Scientist: The target is a protein-tyrosine-phosphatase from bacteria, and the binder is a 72-residue minibinder. All structures and changes in binding here are computed predictions, not measurements.
Target sequence: MGNICRSPTAEGVMRAKLRAAGLDARIEVESAGTHGYHVGEAPDRRTCQAAQRRGYDLSGLRGRQVAAEDFARFDWILAADRQNLALLNAKCPPSYRGKLHLLLEPLPGGQEVPDPYYGGADGFDRVLDLVEAACDAWLLRVVGDAERAAR
Starting binder sequence: LIRIRIVKDPEELFRKRAAEIRARVARFPELAALFDRDQRELAGIGDVDERLRIGFKRLNRLLDRVQEARRQ

Predicted complex (target, then binder):
């Protein structure tokens, strides 16, 4: 849960999609881990290479740890897997629990983003495929909510 | 995990993005000089909305240049 593979990938992809939609000044995305083990560290080199092949530059991202104020400050908090979701749910004040979701929730089948750390190189591409699809769906939800909030 | 929010303070977001880009351009002297020039020119724009609009566009151009430079 150290914010070096899956979550930096999701941040980079979502930020790119927000920029392509002209929303990168209106909607902010940040990644984090549930633990402090990798605070300040760059993303996994293999993750960066796979993302770069698709035009995403993750090299400037550094590991961060989720903070208590995040539950109030952010509108959506998306976990890569159920273990991270459970840890967030345990820390989250009850009034903010509606902000917690699985990243792949909009996709069929209750999927989780697989951890590519111990897998072969194809694991990083599989993460990217899932993350790209999920972020497309989240962009629509986030834009819809932002438009309603502006009314 | 990722955390997403609707931005209520775009000047704060701009400062954060500028700091990230400054760090990325530090190892590319020509891009660092462009960053510094862009910040000086932005400081001369009095209208906050115009300064931010132009500012985000310039930061995104620098990001593209950094990504291109890294493909070497």

Scientist: The first variant carries I2M and N60D. I2, in the binder's first strand, packs on target A10, E11, V29, S31 and L78 and pairs with L78 through its backbone. N60, in the third helix, lies against target R19 and hydrogen-bonds to D24. In the model, do these substitutions tighten or loosen the complex?

Colleague: They loosen it, so the working design stays as it was. M2 keeps A10, V29 and the backbone pairing and reaches M14, but loses its packing on E11, S31 and L78. D60 gains a salt bridge with R19, yet sits near D24, and that acid-to-acid contact probably costs something.

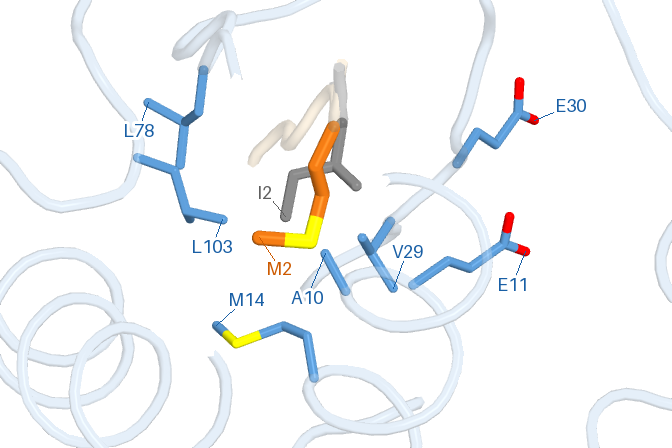
Close-up of I2M, with the old side chain in gray, the new one in orange and target residues A10, E11, M14, V29, E30, L78 and L103 in blue. Dashes in these pictures mark polar contacts in a single prediction; the text goes by what most predictions agree on, which may be fewer bonds.

Scientist: Now I4L with L13A. I4 packs on target V29, W76 and V142, and its backbone pairs with D75 and W76. L13, in the first helix, packs on A25 and E28. Is this pair bad news for binding?

Colleague: Yes, very bad news by the prediction, and the working design is unchanged. The model can't settle on a placement for this binder, so there are no new contacts to read. Alanine is much smaller than leucine, which may leave L13's spot underfilled, but the two substitutions can't be separated.

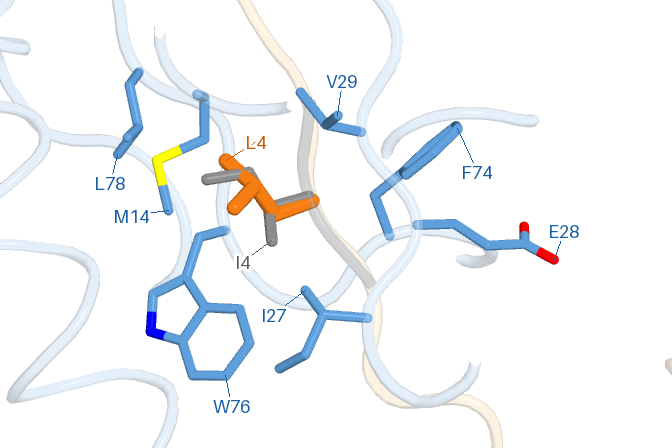
Close-up of I4L, with target residues M14, I27, E28, V29, F74, W76 and L78.

Scientist: Next, R3E, F56V and R70P together. R3 forms salt bridges with target E30 and D70, and its backbone pairs with E30. F56 packs on A25, and R70 hydrogen-bonds to S59, both from the third helix. If we make these substitutions, do we lose affinity?

Colleague: Yes, predicted affinity falls, and the variant is set aside. E3 keeps the backbone pairing and finds a salt bridge with R64, but now faces E30 and D70 with the same charge, a likely penalty. V56 makes only slight contact with A25, P70 makes no lasting contact, and I2 loses its packing on E11, V29 and S31.

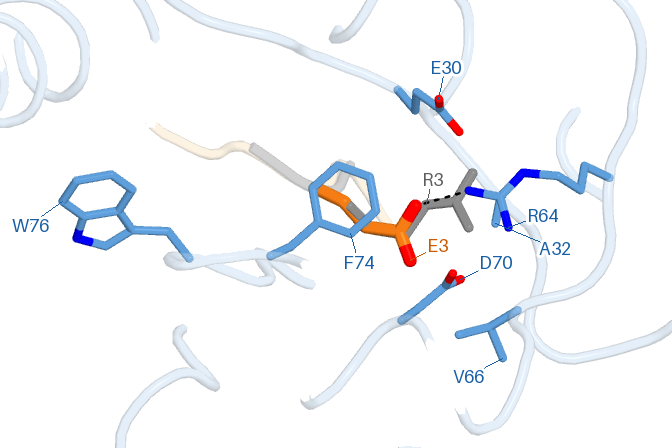
Close-up of R3E, with target residues E30, A32, R64, V66, D70, F74 and W76.

Scientist: Consider L1R, R5E and K16R. L1 packs on target A32 and L88 and pairs with A32's backbone. R5 pairs with E28's backbone, bridges its acid and packs on F74. K16, in the first helix, forms salt bridges with E28 and E30. Would you keep this variant or drop it?

Colleague: Drop it; predicted binding suffers badly. Again no trustworthy placement emerges, so the contacts can't say why. K16R at least preserves the charge, whereas R5E would put an acid where R5 met E28, a plausible source of trouble.

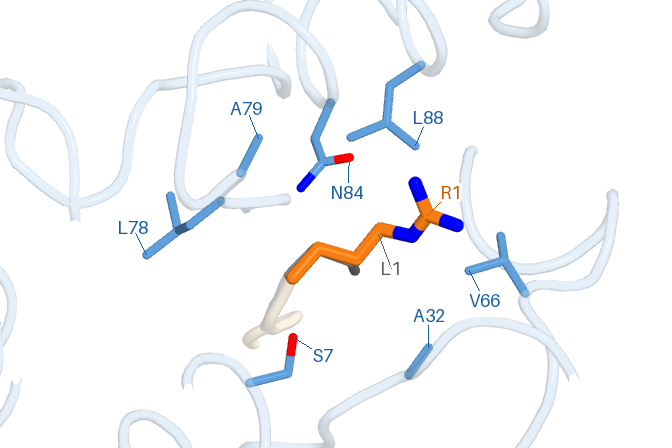
Close-up of L1R, with target residues S7, A32, V66, L78, A79, N84 and L88.

Scientist: Then E12T and R70Q. E12, in the first helix, has no steady contact with the target, and R70 hydrogen-bonds to S59. Is this variant a poorer binder than the working design?

Colleague: No, it is predicted to be a better one, and it becomes the working design. Q70 only grazes S59, but the binder's R24 now hydrogen-bonds to that serine, and R17 gains a salt bridge with target D24. These neighbors may make up for the weaker contact at 70, though the model doesn't show which substitution helps.

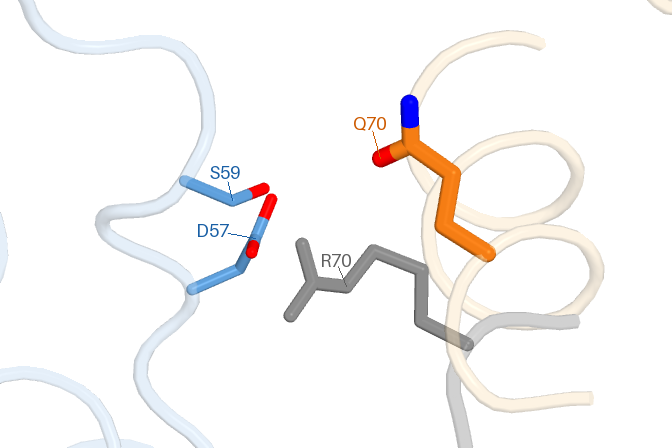
Close-up of R70Q, with target residues D57 and S59.

Scientist: On that background, I4V and L13V. I4 still packs on V29, W76 and V142, and L13 on A25. Would this be a step backward?

Colleague: Yes, predicted binding worsens, so both positions revert. V4 keeps every listed contact, including the backbone pairing, while V13 loses A25 and merely brushes E28. Valine is smaller than either residue it replaces, so looser filling is a fair guess.

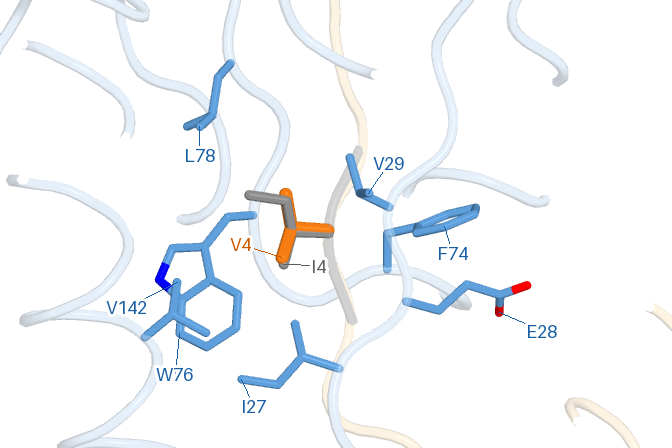
Close-up of I4V, with target residues I27, E28, V29, F74, W76, L78 and V142.

Scientist: What about L1K with R5A? L1 now packs on A32, V66 and L88, while R5 pairs with E28's backbone and packs on E28 and F74. Does the modelled complex tighten or loosen?

Colleague: It loosens a great deal, and the working design stands. The binder adopts a different pose: K1 ends up on A25, and A5 pairs with the backbones of W76 and L78 instead of E28. A charged lysine probably suits L1's nonpolar surroundings poorly, though R5A may share the blame.

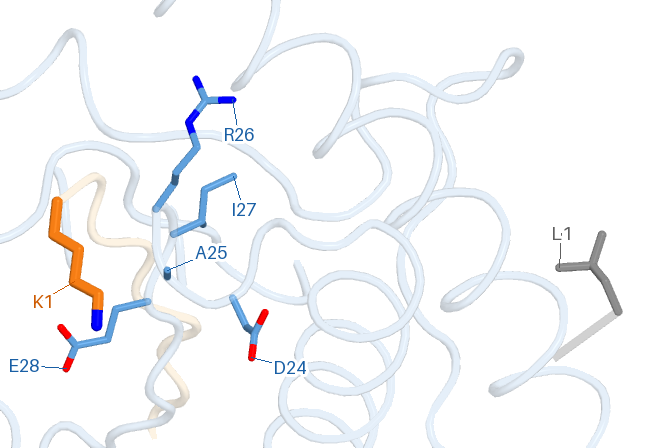
Close-up of L1K, with the old binder laid onto the new pose and target residues D24, A25, R26, I27 and E28.

Scientist: Now L1I, R3F and V7I. L1 and R3 hold the contacts already described, and V7, just after the strand, pairs with R26's backbone and packs on R26, I27 and E28. Is this bad news for the binder?

Colleague: Yes, the model predicts a large loss, and nothing carries forward. No pose is reliable enough to interpret. Phenylalanine can't replace R3's charge opposite E30 and D70, which may matter, but three substitutions came together.

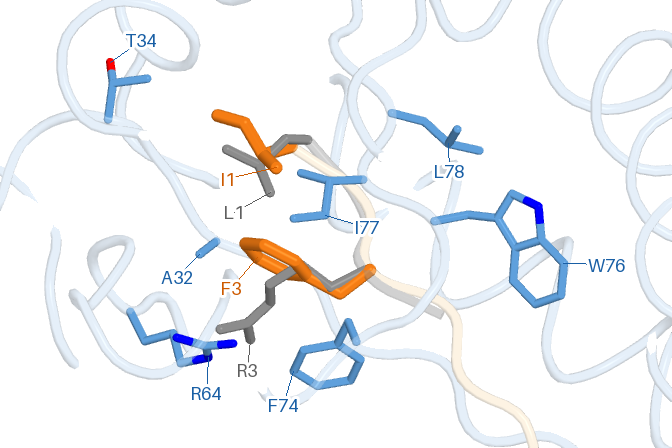
Close-up of R3F and L1I, with target residues A32, T34, R64, F74, W76, I77 and L78.

Scientist: Next are L13Y, F56Y and E30R. L13 and F56 both pack on target A25, while the binder's own E30, in its second helix, touches nothing on the target. Do we lose affinity?

Colleague: No, the model says we gain it, and all three join the working design. Y13 packs on both A25 and E28, and Y56 stays on A25. R5 also hydrogen-bonds to R73's backbone, although R17 loses D24. Tyrosine's larger ring may help position 13 reach E28, but the gain belongs to the trio.

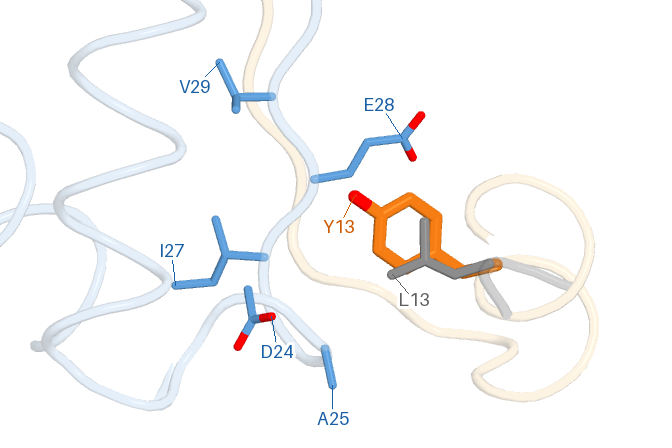
Close-up of L13Y, with target residues D24, A25, I27, E28 and V29.

Scientist: Try R3Y and K16Y. R3 bridges target E30 and D70, and K16 bridges E28 and E30. Keep or drop?

Colleague: Drop it; predicted binding falls sharply. Y3 keeps the backbone pairing, packs widely and hydrogen-bonds to D70, but Y16 has no steady contact and I2 loses E11, V29 and S31. Two positive charges facing acids have gone, the likeliest reason.

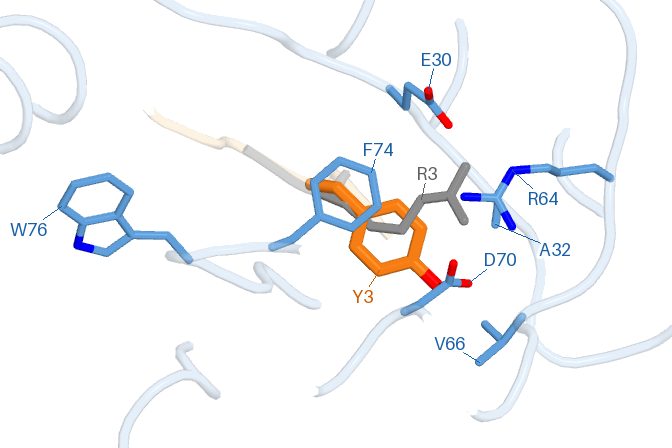
Close-up of R3Y, with target residues E30, A32, R64, V66, D70, F74 and W76.

Scientist: Suppose we reverse the two tyrosines, Y13L and Y56F, and leave R30 in place. Y13 packs on A25 and E28, and Y56 on A25. Is the result a poorer binder than the working design?

Colleague: Yes, poorer by prediction, so the tyrosines stay. This shows that the pair contributes even with R30 present, though not how the benefit divides. L13 and F56 keep the same packing partners; the visible losses are R5's hydrogen bond to R73's backbone and R17's packing on R15. The contacts explain only part of it.

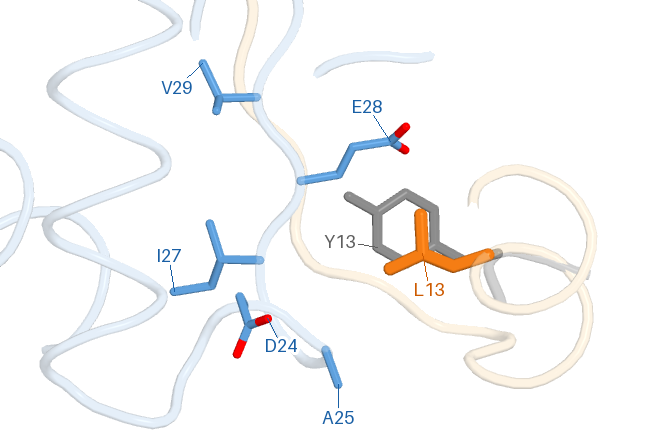
Close-up of Y13L, with target residues D24, A25, I27, E28 and V29.

Scientist: Now L1M and R24N. L1 packs on A32 and L88, while R24, in the first helix, bridges target D57, hydrogen-bonds to S59 and packs on G60. A step backward?

Colleague: No, a predicted step forward, and both substitutions are carried on. M1 keeps its old contacts and adds V66 and I77, perhaps because its side chain is long and nonpolar. N24 retains only G60, so R24's salt bridge seems dispensable here. Q67 also gains a hydrogen bond to G55's backbone.

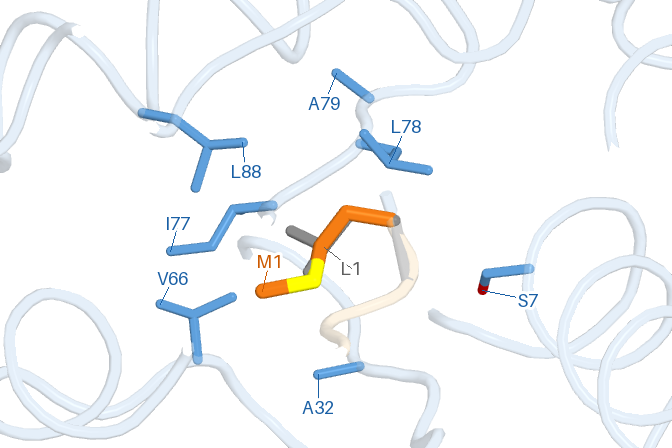
Close-up of L1M, with target residues S7, A32, V66, I77, L78, A79 and L88.

Scientist: Take Y13I with N60D. Y13 packs on A25 and E28; N60 packs on R19 and hydrogen-bonds to D24. Does the complex tighten or loosen?

Colleague: It loosens markedly in the model, and the working design is kept. The placement is too uncertain to compare contacts. Isoleucine lacks tyrosine's aromatic ring, which may count, but N60D came along too.

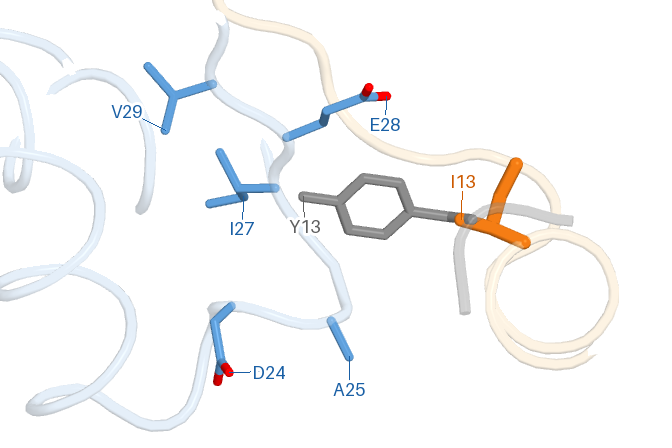
Close-up of Y13I, with target residues D24, A25, I27, E28 and V29.

Scientist: And M1F with R5E? M1 packs on A32, V66, I77 and L88, and R5 bridges E28 while packing on F74. Is that bad news?

Colleague: Yes, a large predicted loss, so neither is adopted. F1 keeps all of M1's contacts and adds G33. E5 gains a salt bridge with R73 but now faces E28, acid against acid. That makes R5E the likelier culprit, without proving it.

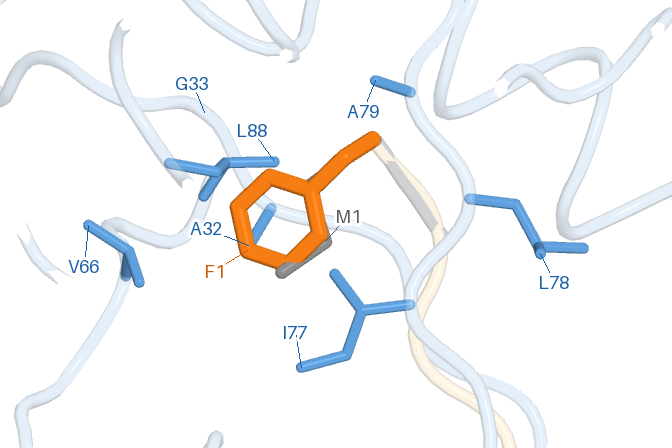
Close-up of M1F, with target residues A32, G33, V66, I77, L78, A79 and L88.

Scientist: Let's consider I4M and V7I. I4 packs on V29, W76 and V142, and V7 on R26 and I27. Does affinity fall?

Colleague: It does, according to the prediction, and the original pair remains. M4 reaches M14 and L78 but gives up V142. I7 spreads onto A25 and E28, while Y13 loses A25; the bulkier I7 may be crowding it out.

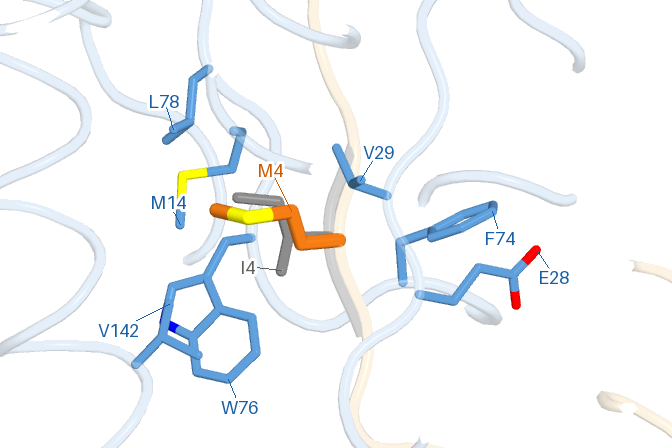
Close-up of I4M, with target residues M14, E28, V29, F74, W76, L78 and V142.

Scientist: Then R3F, R5N and Q67I. R3 bridges E30 and D70, R5 bridges E28, and Q67, in the third helix, packs on D57 and hydrogen-bonds to G55's backbone. Keep or drop?

Colleague: Drop it; binding is predicted to weaken. F3 packs on more nonpolar residues, including V66 and I77, and both backbone pairings survive. But the salt bridges are gone, I67 loses G55, and M1 shifts off A32 and I77. Losing two positive charges beside acids is the probable cost.

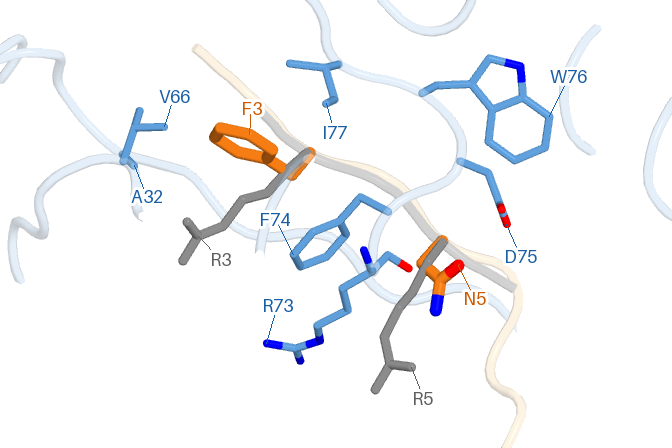
Close-up of R3F and R5N, with target residues A32, V66, R73, F74, D75, W76 and I77.

Scientist: Finally, Y13W and L63A. Y13 packs on A25 and E28, and L63, in the third helix, makes only slight contact with R19. Is this a poorer binder?

Colleague: Yes, much poorer by prediction. W13 keeps both contacts and even adds a hydrogen bond to D24's backbone, while A63 touches nothing steadily. R17 loses R15, but the contacts don't really account for so large a drop.

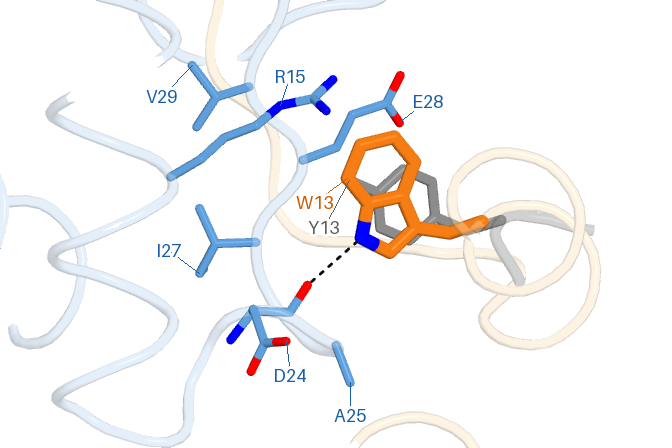
Close-up of Y13W, with target residues R15, D24, A25, I27, E28 and V29.

Scientist: So which design is the overall best?

Colleague: The one with L1M, E12T, L13Y, R24N, E30R, F56Y and R70Q, predicted to bind far better than the start.
Final binder sequence: MIRIRIVKDPETYFRKRAAEIRANVARFPRLAALFDRDQRELAGIGDVDERLRIGYKRLNRLLDRVQEAQRQ

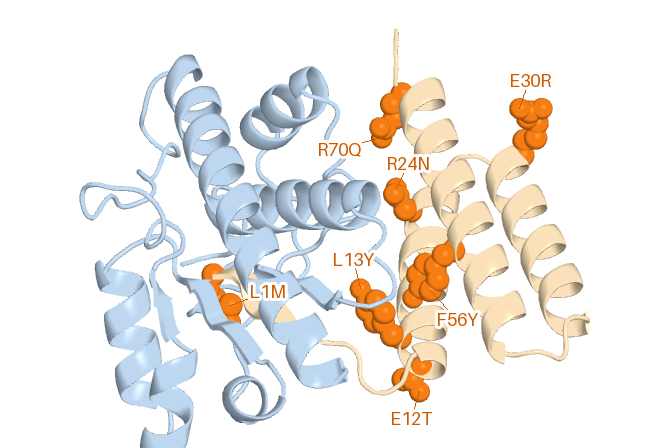
The whole final complex, with the target in pale blue, the binder in pale orange and side chains that differ from the start as orange spheres.

Scientist: What does this target want from a binder?

Colleague: The predictions favor a first strand that pairs with the target's backbone and alternates its side chains. Positions 1, 2 and 4 meet nonpolar surfaces: methionine does well at 1, and isoleucine stays at 2 and 4, where every replacement tried came in a losing variant. Positions 3 and 5 favor arginine, facing E30 and D70, and E28. Avoid acids there especially; neutral replacements also lost, always in company. K16 adds positive charge near E28 and E30, and V7 is best left alone.

On the helices, tyrosine at 13 and 56 suits the patch around A25, with E28 also in reach of 13. N60 looks safer than aspartate beside D24, though N60D was never tested alone. Positions 24 and 70 tolerate losing arginine, at least alongside the changes made with them. Above all, a longer contact list doesn't guarantee better predicted binding: charge and fit seem to matter more.